Mutational analysis of an antibody Fv designed against a bacterial protein

The target was a bacterial nucleotidyltransferase substrate binding protein-like protein.

Target sequence: MPERDEANLLALLDAARRIRRYVSEVSSADEFGSNELVFDATLMNLVVVGEMVSRLTPELRTQHPEIDWQRVKDMRNLIAHDYLGIDAEEVWQICQSDVPLLEAQLEAILRQVQAHKQ

Starting Fv, numbered sequentially along each chain: VH: QVQLPESGPRLVKPSETLSLTCSVSGESISNSDFAWTWIRQHPGKGLEWIGNIYSKGRTDYSPSLKTRLTISIDTSKNQFYLRLNSATAADTAVYYCARLPVKLFPRTVVFLGMDVWGQGTTVTVSS VL: DIVMTQSPLSLPVTPGEPASISCRSSQSSKFLFKSIPVDWYLQKPGQSPQLLIYLTSFRFSGVPDRFSGSGSGTYFTLKISRVEAEDVGVYYCMQAKNNVFTFGQGTKVEIK

Folding the sequences together gives this model.
Amino acid sequence: MPERDEANLLALLDAARRIRRYVSEVSSADEFGSNELVFDATLMNLVVVGEMVSRLTPELRTQHPEIDWQRVKDMRNLIAHDYLGIDAEEVWQICQSDVPLLEAQLEAILRQVQAHKQ
Amino acid sequence: QVQLPESGPRLVKPSETLSLTCSVSGESISNSDFAWTWIRQHPGKGLEWIGNIYSKGRTDYSPSLKTRLTISIDTSKNQFYLRLNSATAADTAVYYCARLPVKLFPRTVVFLGMDVWGQGTTVTVSS
Amino acid sequence: DIVMTQSPLSLPVTPGEPASISCRSSQSSKFLFKSIPVDWYLQKPGQSPQLLIYLTSFRFSGVPDRFSGSGSGTYFTLKISRVEAEDVGVYYCMQAKNNVFTFGQGTKVEIK
Repeated sequence: MPERDEANLLALLDAARRIRRYVSEVSSADEFGSNELVFDATLMNLVVVGEMVSRLTPELRTQHPEIDWQRVKDMRNLIAHDYLGIDAEEVWQICQSDVPLLEAQLEAILRQVQAHKQ
Repeated sequence: QVQLPESGPRLVKPSETLSLTCSVSGESISNSDFAWTWIRQHPGKGLEWIGNIYSKGRTDYSPSLKTRLTISIDTSKNQFYLRLNSATAADTAVYYCARLPVKLFPRTVVFLGMDVWGQGTTVTVSS
Repeated sequence: DIVMTQSPLSLPVTPGEPASISCRSSQSSKFLFKSIPVDWYLQKPGQSPQLLIYLTSFRFSGVPDRFSGSGSGTYFTLKISRVEAEDVGVYYCMQAKNNVFTFGQGTKVEIK
């Protein structure tokens, strides 16, 4: 199952890096919330992050309890069910702090998975 | 091979400024992938963080030392510096510099562990 | 500010047996997805500190796989699956919050 985790980690990293690129187009939560393209593209990639964490093996997730995998998944459900009620300031803060740390953690996990293949 | 020798006066009189240099070799101090850190260790005690400096000159300072503390960087000499004003006997310690890999984001920094340390230099503050 | 409390402060060990060191942070993370990361350092007798674990669970390059880090929330653990004589020294946890770094008080590991 290492190939499964590697592929899903790559997809997760791609989504996190897209979020970072998109939010770099704006400089404040107000600008973020009013830019429909950036806002919608960011939310879509947060949904991708939430979906893809559920596809990682339980073994990988239990090795890294410092990541709250369930809350990452729950964010996807919130976006899918309450899109019009999404607080742009809250999403902005997630993108500025939580997503960067998650990106670094996923990169470190990916390196471990890649090293073990060889 | 990255090396971080610390240097400076080993004896400092009370009320004077404690000044140290960390000379970096094997890595460019202007590389934005790294911050640079000062840590000290009092006799028989644990590690105490002093502060960080980034390649562009931004600093993070320990709140307990901030009012006396200046950390600076000279990219042309590949060095960074510690200055601690108004030294007292409580500043007697082994002082270390260290390399700190980072990922920089617009509003946050992710720290990846102090991966290279100097050998340490003992500074004594006494009359 | 964070206070990092290590337990035990002194840990006599027998080579070949497991060892465990804990570190408790006085503050919890407000991050949605994760805990504030913890690093672990070892200072062998007469040496500078060396990085063992970063981002809570990742071994630094060259660190033997008998070392593992884990934890979440405010409670973090460093484990050594089989202690070797070269593992003696003082172990420190460290956490950064708001770019302020705090070390634990240290755990001295020694052969009994």

All structures and changes in binding were computed, and none was measured.

1. The first round made light-chain L32F in CDR-L1, where leucine lay against target I94 and hydrogen-bonded through its backbone to D98. Predicted binding was greatly improved, and this became the best design so far. Phenylalanine kept both contacts, packed against target R71, V72, M75 and D98, and took over a backbone bond to D68 from light-chain F33. Its broad ring probably filled this partly hydrophobic site better.

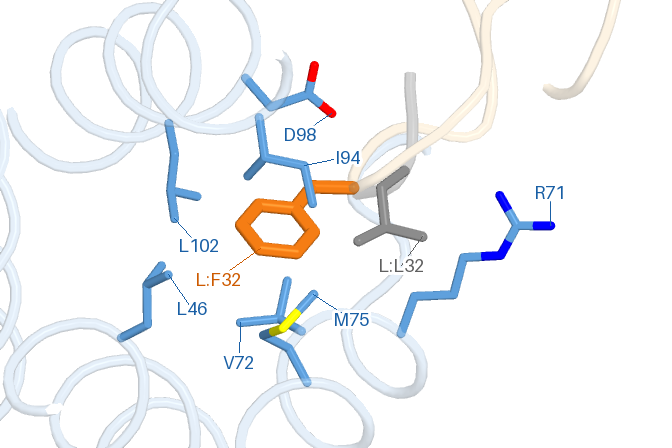
Light-chain L32F, with the old side chain gray, the new one orange, and target residues including R71, M75 and I94 blue. Here and below, any dashes link polar atoms that lie close in one sampled model; only those that persist from model to model count as bonds in the text.

2. Light-chain F32V replaced the ring lying against target R71, V72, M75, I94 and D98. This sequence was predicted to bind far more loosely, so F32 stayed. No reliable pose emerged, but valine was plausibly too short to span the site.

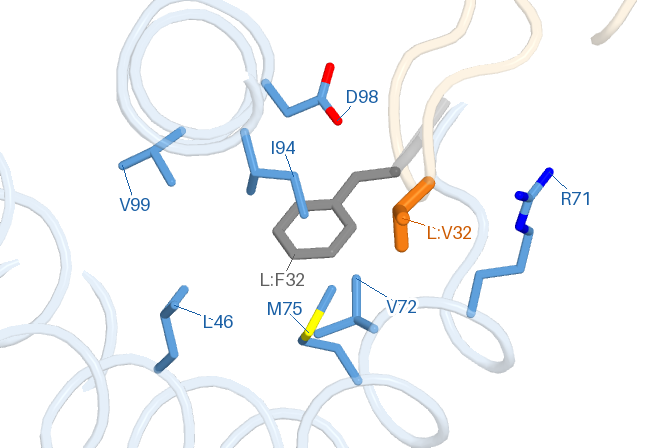
Light-chain F32V beside target R71, V72, M75 and I94.

3. Light-chain F31V altered the adjacent phenylalanine, which contacted target E90, Q93, I94 and D98. The mutation left modelled affinity lower and was discarded. Valine only grazed target R71 and D98, suggesting that this position needed a larger packing surface.

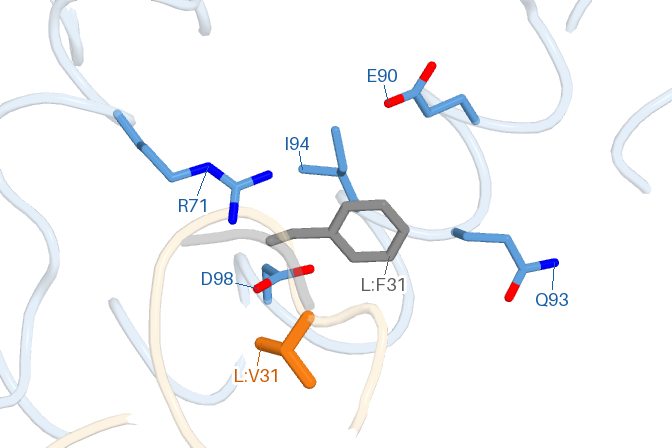
Light-chain F31V with target R71, E90, Q93, I94 and D98.

4. Light-chain L55K changed a CDR-L2 leucine resting on target Q105. Compared with the best design so far, predicted binding was far worse, and leucine was retained. The variant could not be placed with confidence, so any penalty for burying a charge remained conjecture.

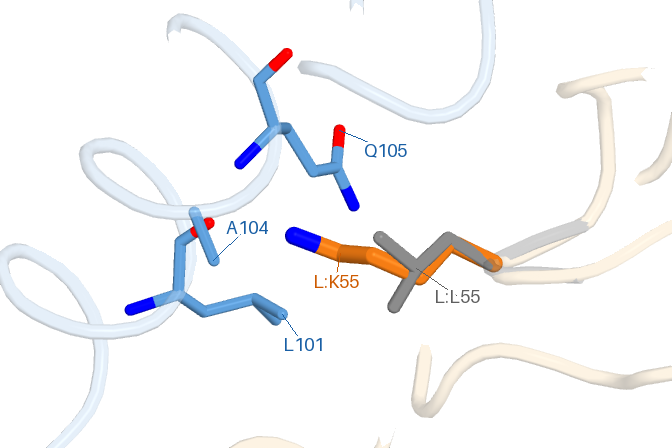
Light-chain L55K laid onto the earlier design's pose, near target L101, A104 and Q105.

5. Light-chain F31H substituted the ring that touched target E90, Q93, I94 and D98. The mutation was predicted to disfavor binding and was not kept. Histidine hydrogen-bonded to target S97 and packed against S97 and D98, while neighboring loop contacts shifted. The new bond apparently did not compensate for losing the larger nonpolar ring.

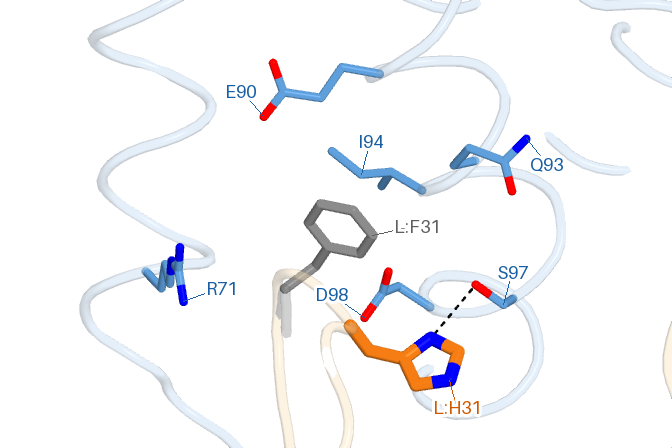
Light-chain F31H with target E90, Q93, I94, S97 and D98.

6. Light-chain F32Y added a hydroxyl to the ring contacting target R71, V72, M75, I94 and D98. With this mutation, computed binding weakened, and F32 remained. Tyrosine still met target R71, M75 and I94, but lost the V72 contact and the backbone bond to D68. The polar hydroxyl may have prevented the ring from seating as well.

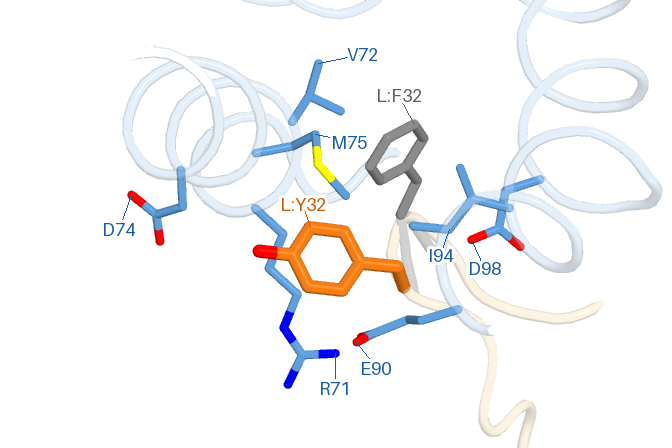
Light-chain F32Y among target R71, V72, D74, M75 and I94.

7. Light-chain F32I put a branched aliphatic residue in place of the same ring, between target R71, M75 and I94. Predicted binding was severely impaired, and the mutation was dropped. Isoleucine made backbone bonds to target R71 and D98 but packed only against R71 and I94, leaving V72 and M75 to light-chain F33. As with valine, hydrophobicity without the ring's shape seemed insufficient.

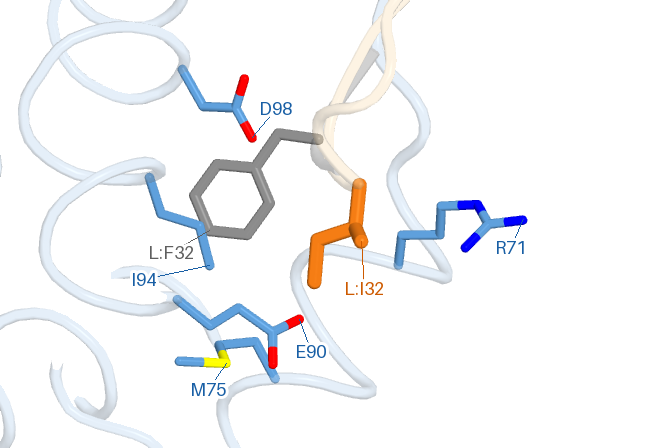
Light-chain F32I near target R71, M75 and I94, with the old binder laid onto the new pose.

8. Light-chain F32K exchanged that ring, with its contacts to target V72, M75 and I94, for lysine. The resulting sequence was expected to bind much more loosely and was set aside. Its pose was uncertain, although a positive charge would plausibly be unwelcome among nonpolar residues and beside target R71.

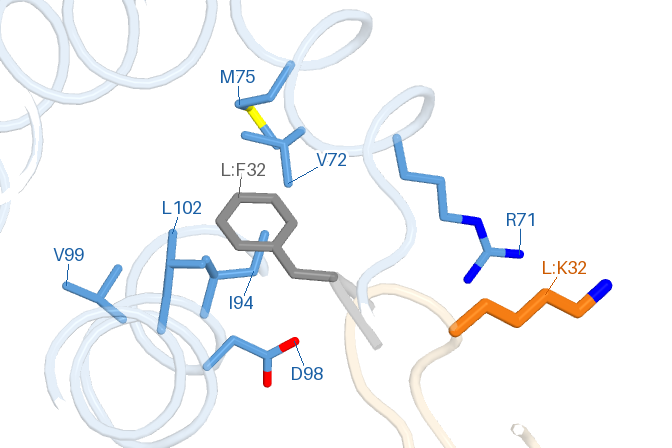
Light-chain F32K laid onto the earlier design's pose, with target R71, V72, M75 and I94.

9. Light-chain F33L changed the next CDR-L1 phenylalanine, which touched target I67, D98, L101, L102 and Q105. The mutation left predicted affinity lower, so F33 was kept. Leucine maintained contact with target I67, D98 and L101 but not L102 or Q105, probably because of its shorter reach.

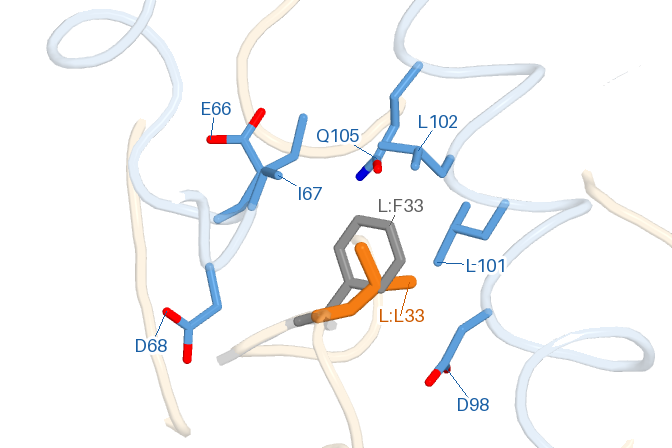
Light-chain F33L with target I67, D98, L101, L102 and Q105.

10. Light-chain F58I replaced a CDR-L2 ring lying against target H64, Q105, A108, I109 and Q112. Relative to the best design so far, modelled binding was better, and the mutation was carried forward with L32F. Isoleucine touched only target A108, I109 and Q112. However, light-chain Y54 now met target A108, and light-chain L55 and R59 gained backbone bonds to target Q105 and Q112, respectively. The smaller side chain may have let the loop settle against the helix.

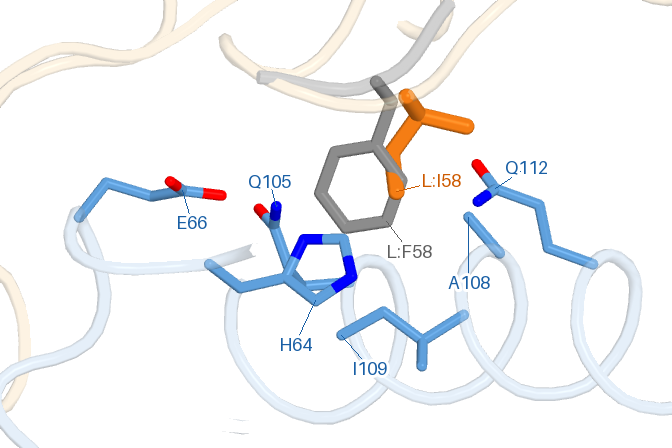
Light-chain F58I with target H64, Q105, A108, I109 and Q112.

11. Light-chain L55H altered the leucine that now both packed against target Q105 and bonded to it through the backbone. The mutation strongly disfavored predicted binding and was rejected. Histidine kept the bond but leaned on target L101 instead. Elsewhere, heavy-chain K103 lost its salt bridge to target E103, and light-chain Y54 and I58 lost their contacts with target A108 and I109, respectively. Together with the lysine result, this suggested a position intolerant of polar side chains.

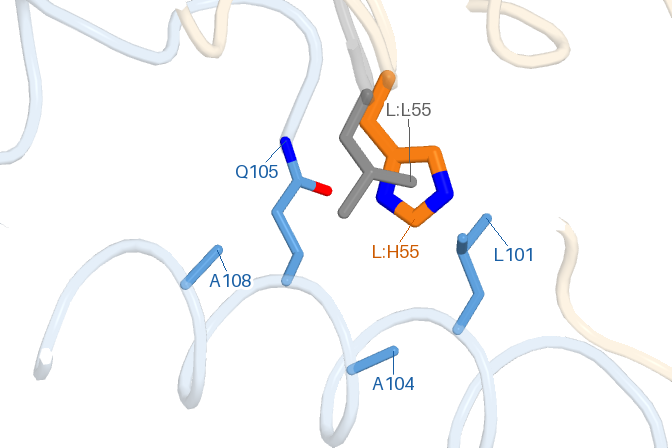
Light-chain L55H beside target L101, A104, Q105 and A108.

12. Heavy-chain L112W enlarged a CDR-H3 residue that only brushed target A104. With this mutation, predicted binding weakened, and leucine stayed. Tryptophan packed against target A104, E107 and R111, so the contacts, which had expanded, did not explain the result.

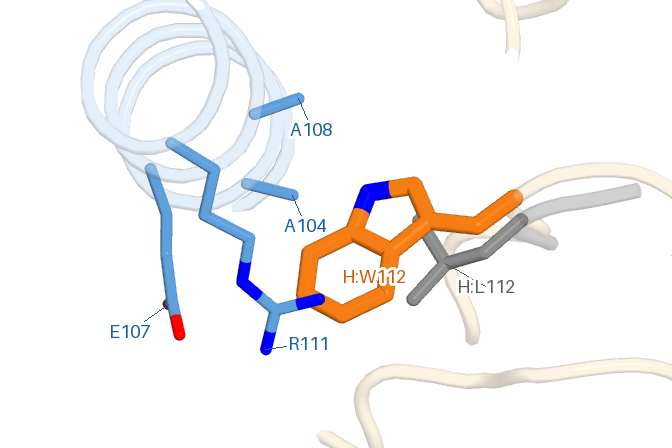
Heavy-chain L112W with target A104, E107, A108 and R111.

13. Light-chain Y54W changed a framework tyrosine resting on target A108. Computed binding was impaired, and tyrosine was retained. Tryptophan still touched A108, but light-chain I58 lost contact with target I109, and light-chain R59 lost its backbone bond to target Q112. The bulkier ring may have displaced the adjoining CDR-L2.

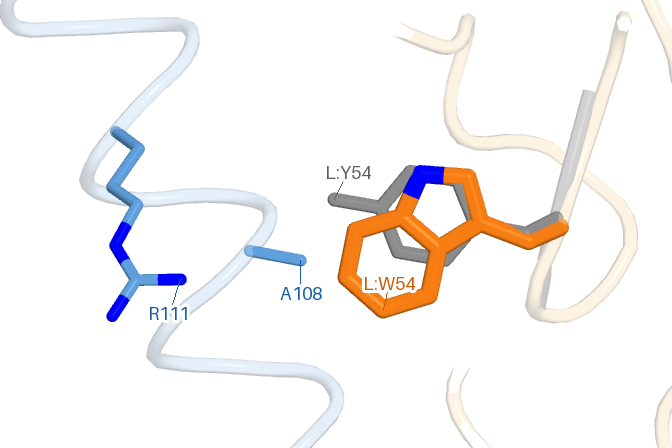
Light-chain Y54W beside target A108 and R111.

14. Light-chain S57Y replaced a CDR-L2 serine hydrogen-bonded to target H64 and E66. This sequence was predicted to bind far more loosely and was discarded. Tyrosine lay against target P65 and E66 without either bond, and light-chain Y54, L55 and T56 also lost contacts. Its hydroxyl probably sat too far from the backbone to stand in for serine's.

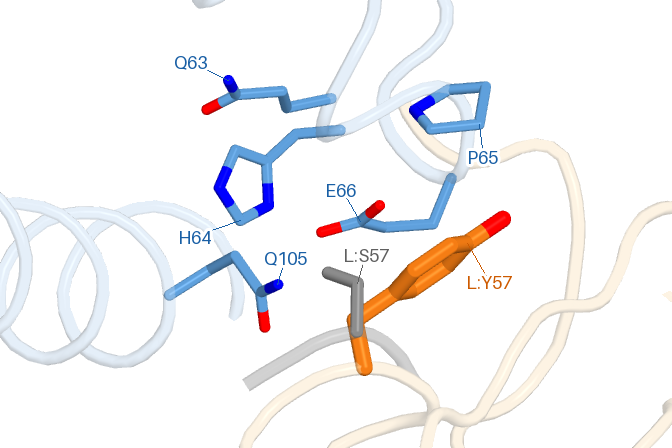
Light-chain S57Y with target H64, P65 and E66.

15. Light-chain K34G removed the side chain of a CDR-L1 lysine that packed against target E66 and D68 and shared a backbone bond with E66. The mutation left predicted affinity higher and was adopted. Glycine scarcely met either residue, but the loop rearranged. Light-chain F31 exchanged target I94 for S97 and L101, while light-chain F32 gained a backbone bond to target R71 and relinquished D68 and V72. Glycine's flexibility may have relieved strain, although a similar shift accompanied F31H, so the contacts alone did not explain the gain.

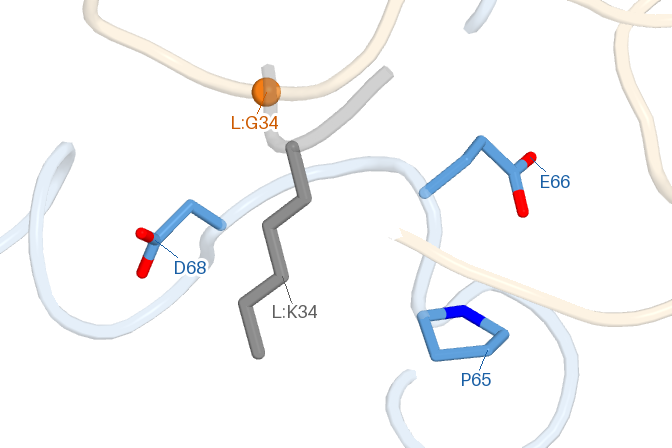
Light-chain K34G near target P65, E66 and D68.

The best design overall carried light-chain L32F/K34G/F58I. It had a confidently modelled interface and was predicted to bind far better than the starting Fv.

Final sequence: VH: QVQLPESGPRLVKPSETLSLTCSVSGESISNSDFAWTWIRQHPGKGLEWIGNIYSKGRTDYSPSLKTRLTISIDTSKNQFYLRLNSATAADTAVYYCARLPVKLFPRTVVFLGMDVWGQGTTVTVSS VL: DIVMTQSPLSLPVTPGEPASISCRSSQSSKFFFGSIPVDWYLQKPGQSPQLLIYLTSIRFSGVPDRFSGSGSGTYFTLKISRVEAEDVGVYYCMQAKNNVFTFGQGTKVEIK

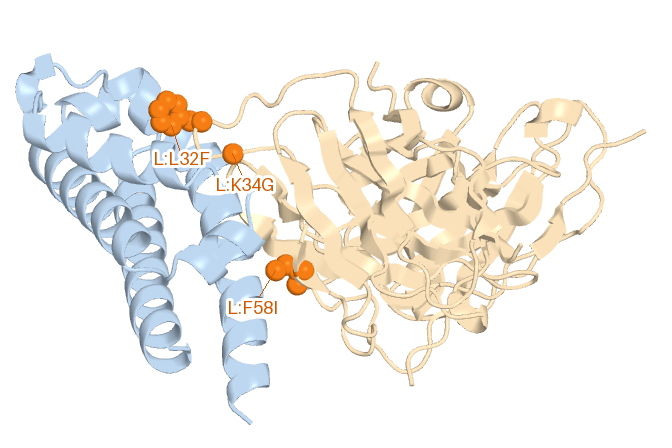
The final complex, with the target pale blue, the binder pale orange, and side chains differing from the start as orange spheres.

The predictions favored an interface carried largely by two light-chain loops. In CDR-L1, they preferred phenylalanine at positions 31, 32 and 33, together covering target R71, V72, M75, I94, S97, D98 and L101, followed by glycine at 34. In CDR-L2, they preferred nonpolar L55 against target Q105, a small hydrogen-bonding S57 beside target H64 and E66, and aliphatic I58 against target A108, I109 and Q112. Heavy-chain K103 added a salt bridge to target E107, and heavy-chain F105, T108 and V110 packed around target P100 to A104, although these positions were not varied.

The predictions disfavored smaller or more polar replacements for the CDR-L1 rings, especially at light-chain 32, as well as lysine or histidine at light-chain 55. They also disfavored larger aromatic side chains at light-chain 54 and 57 and at heavy-chain 112, even where the extra bulk touched more of the target.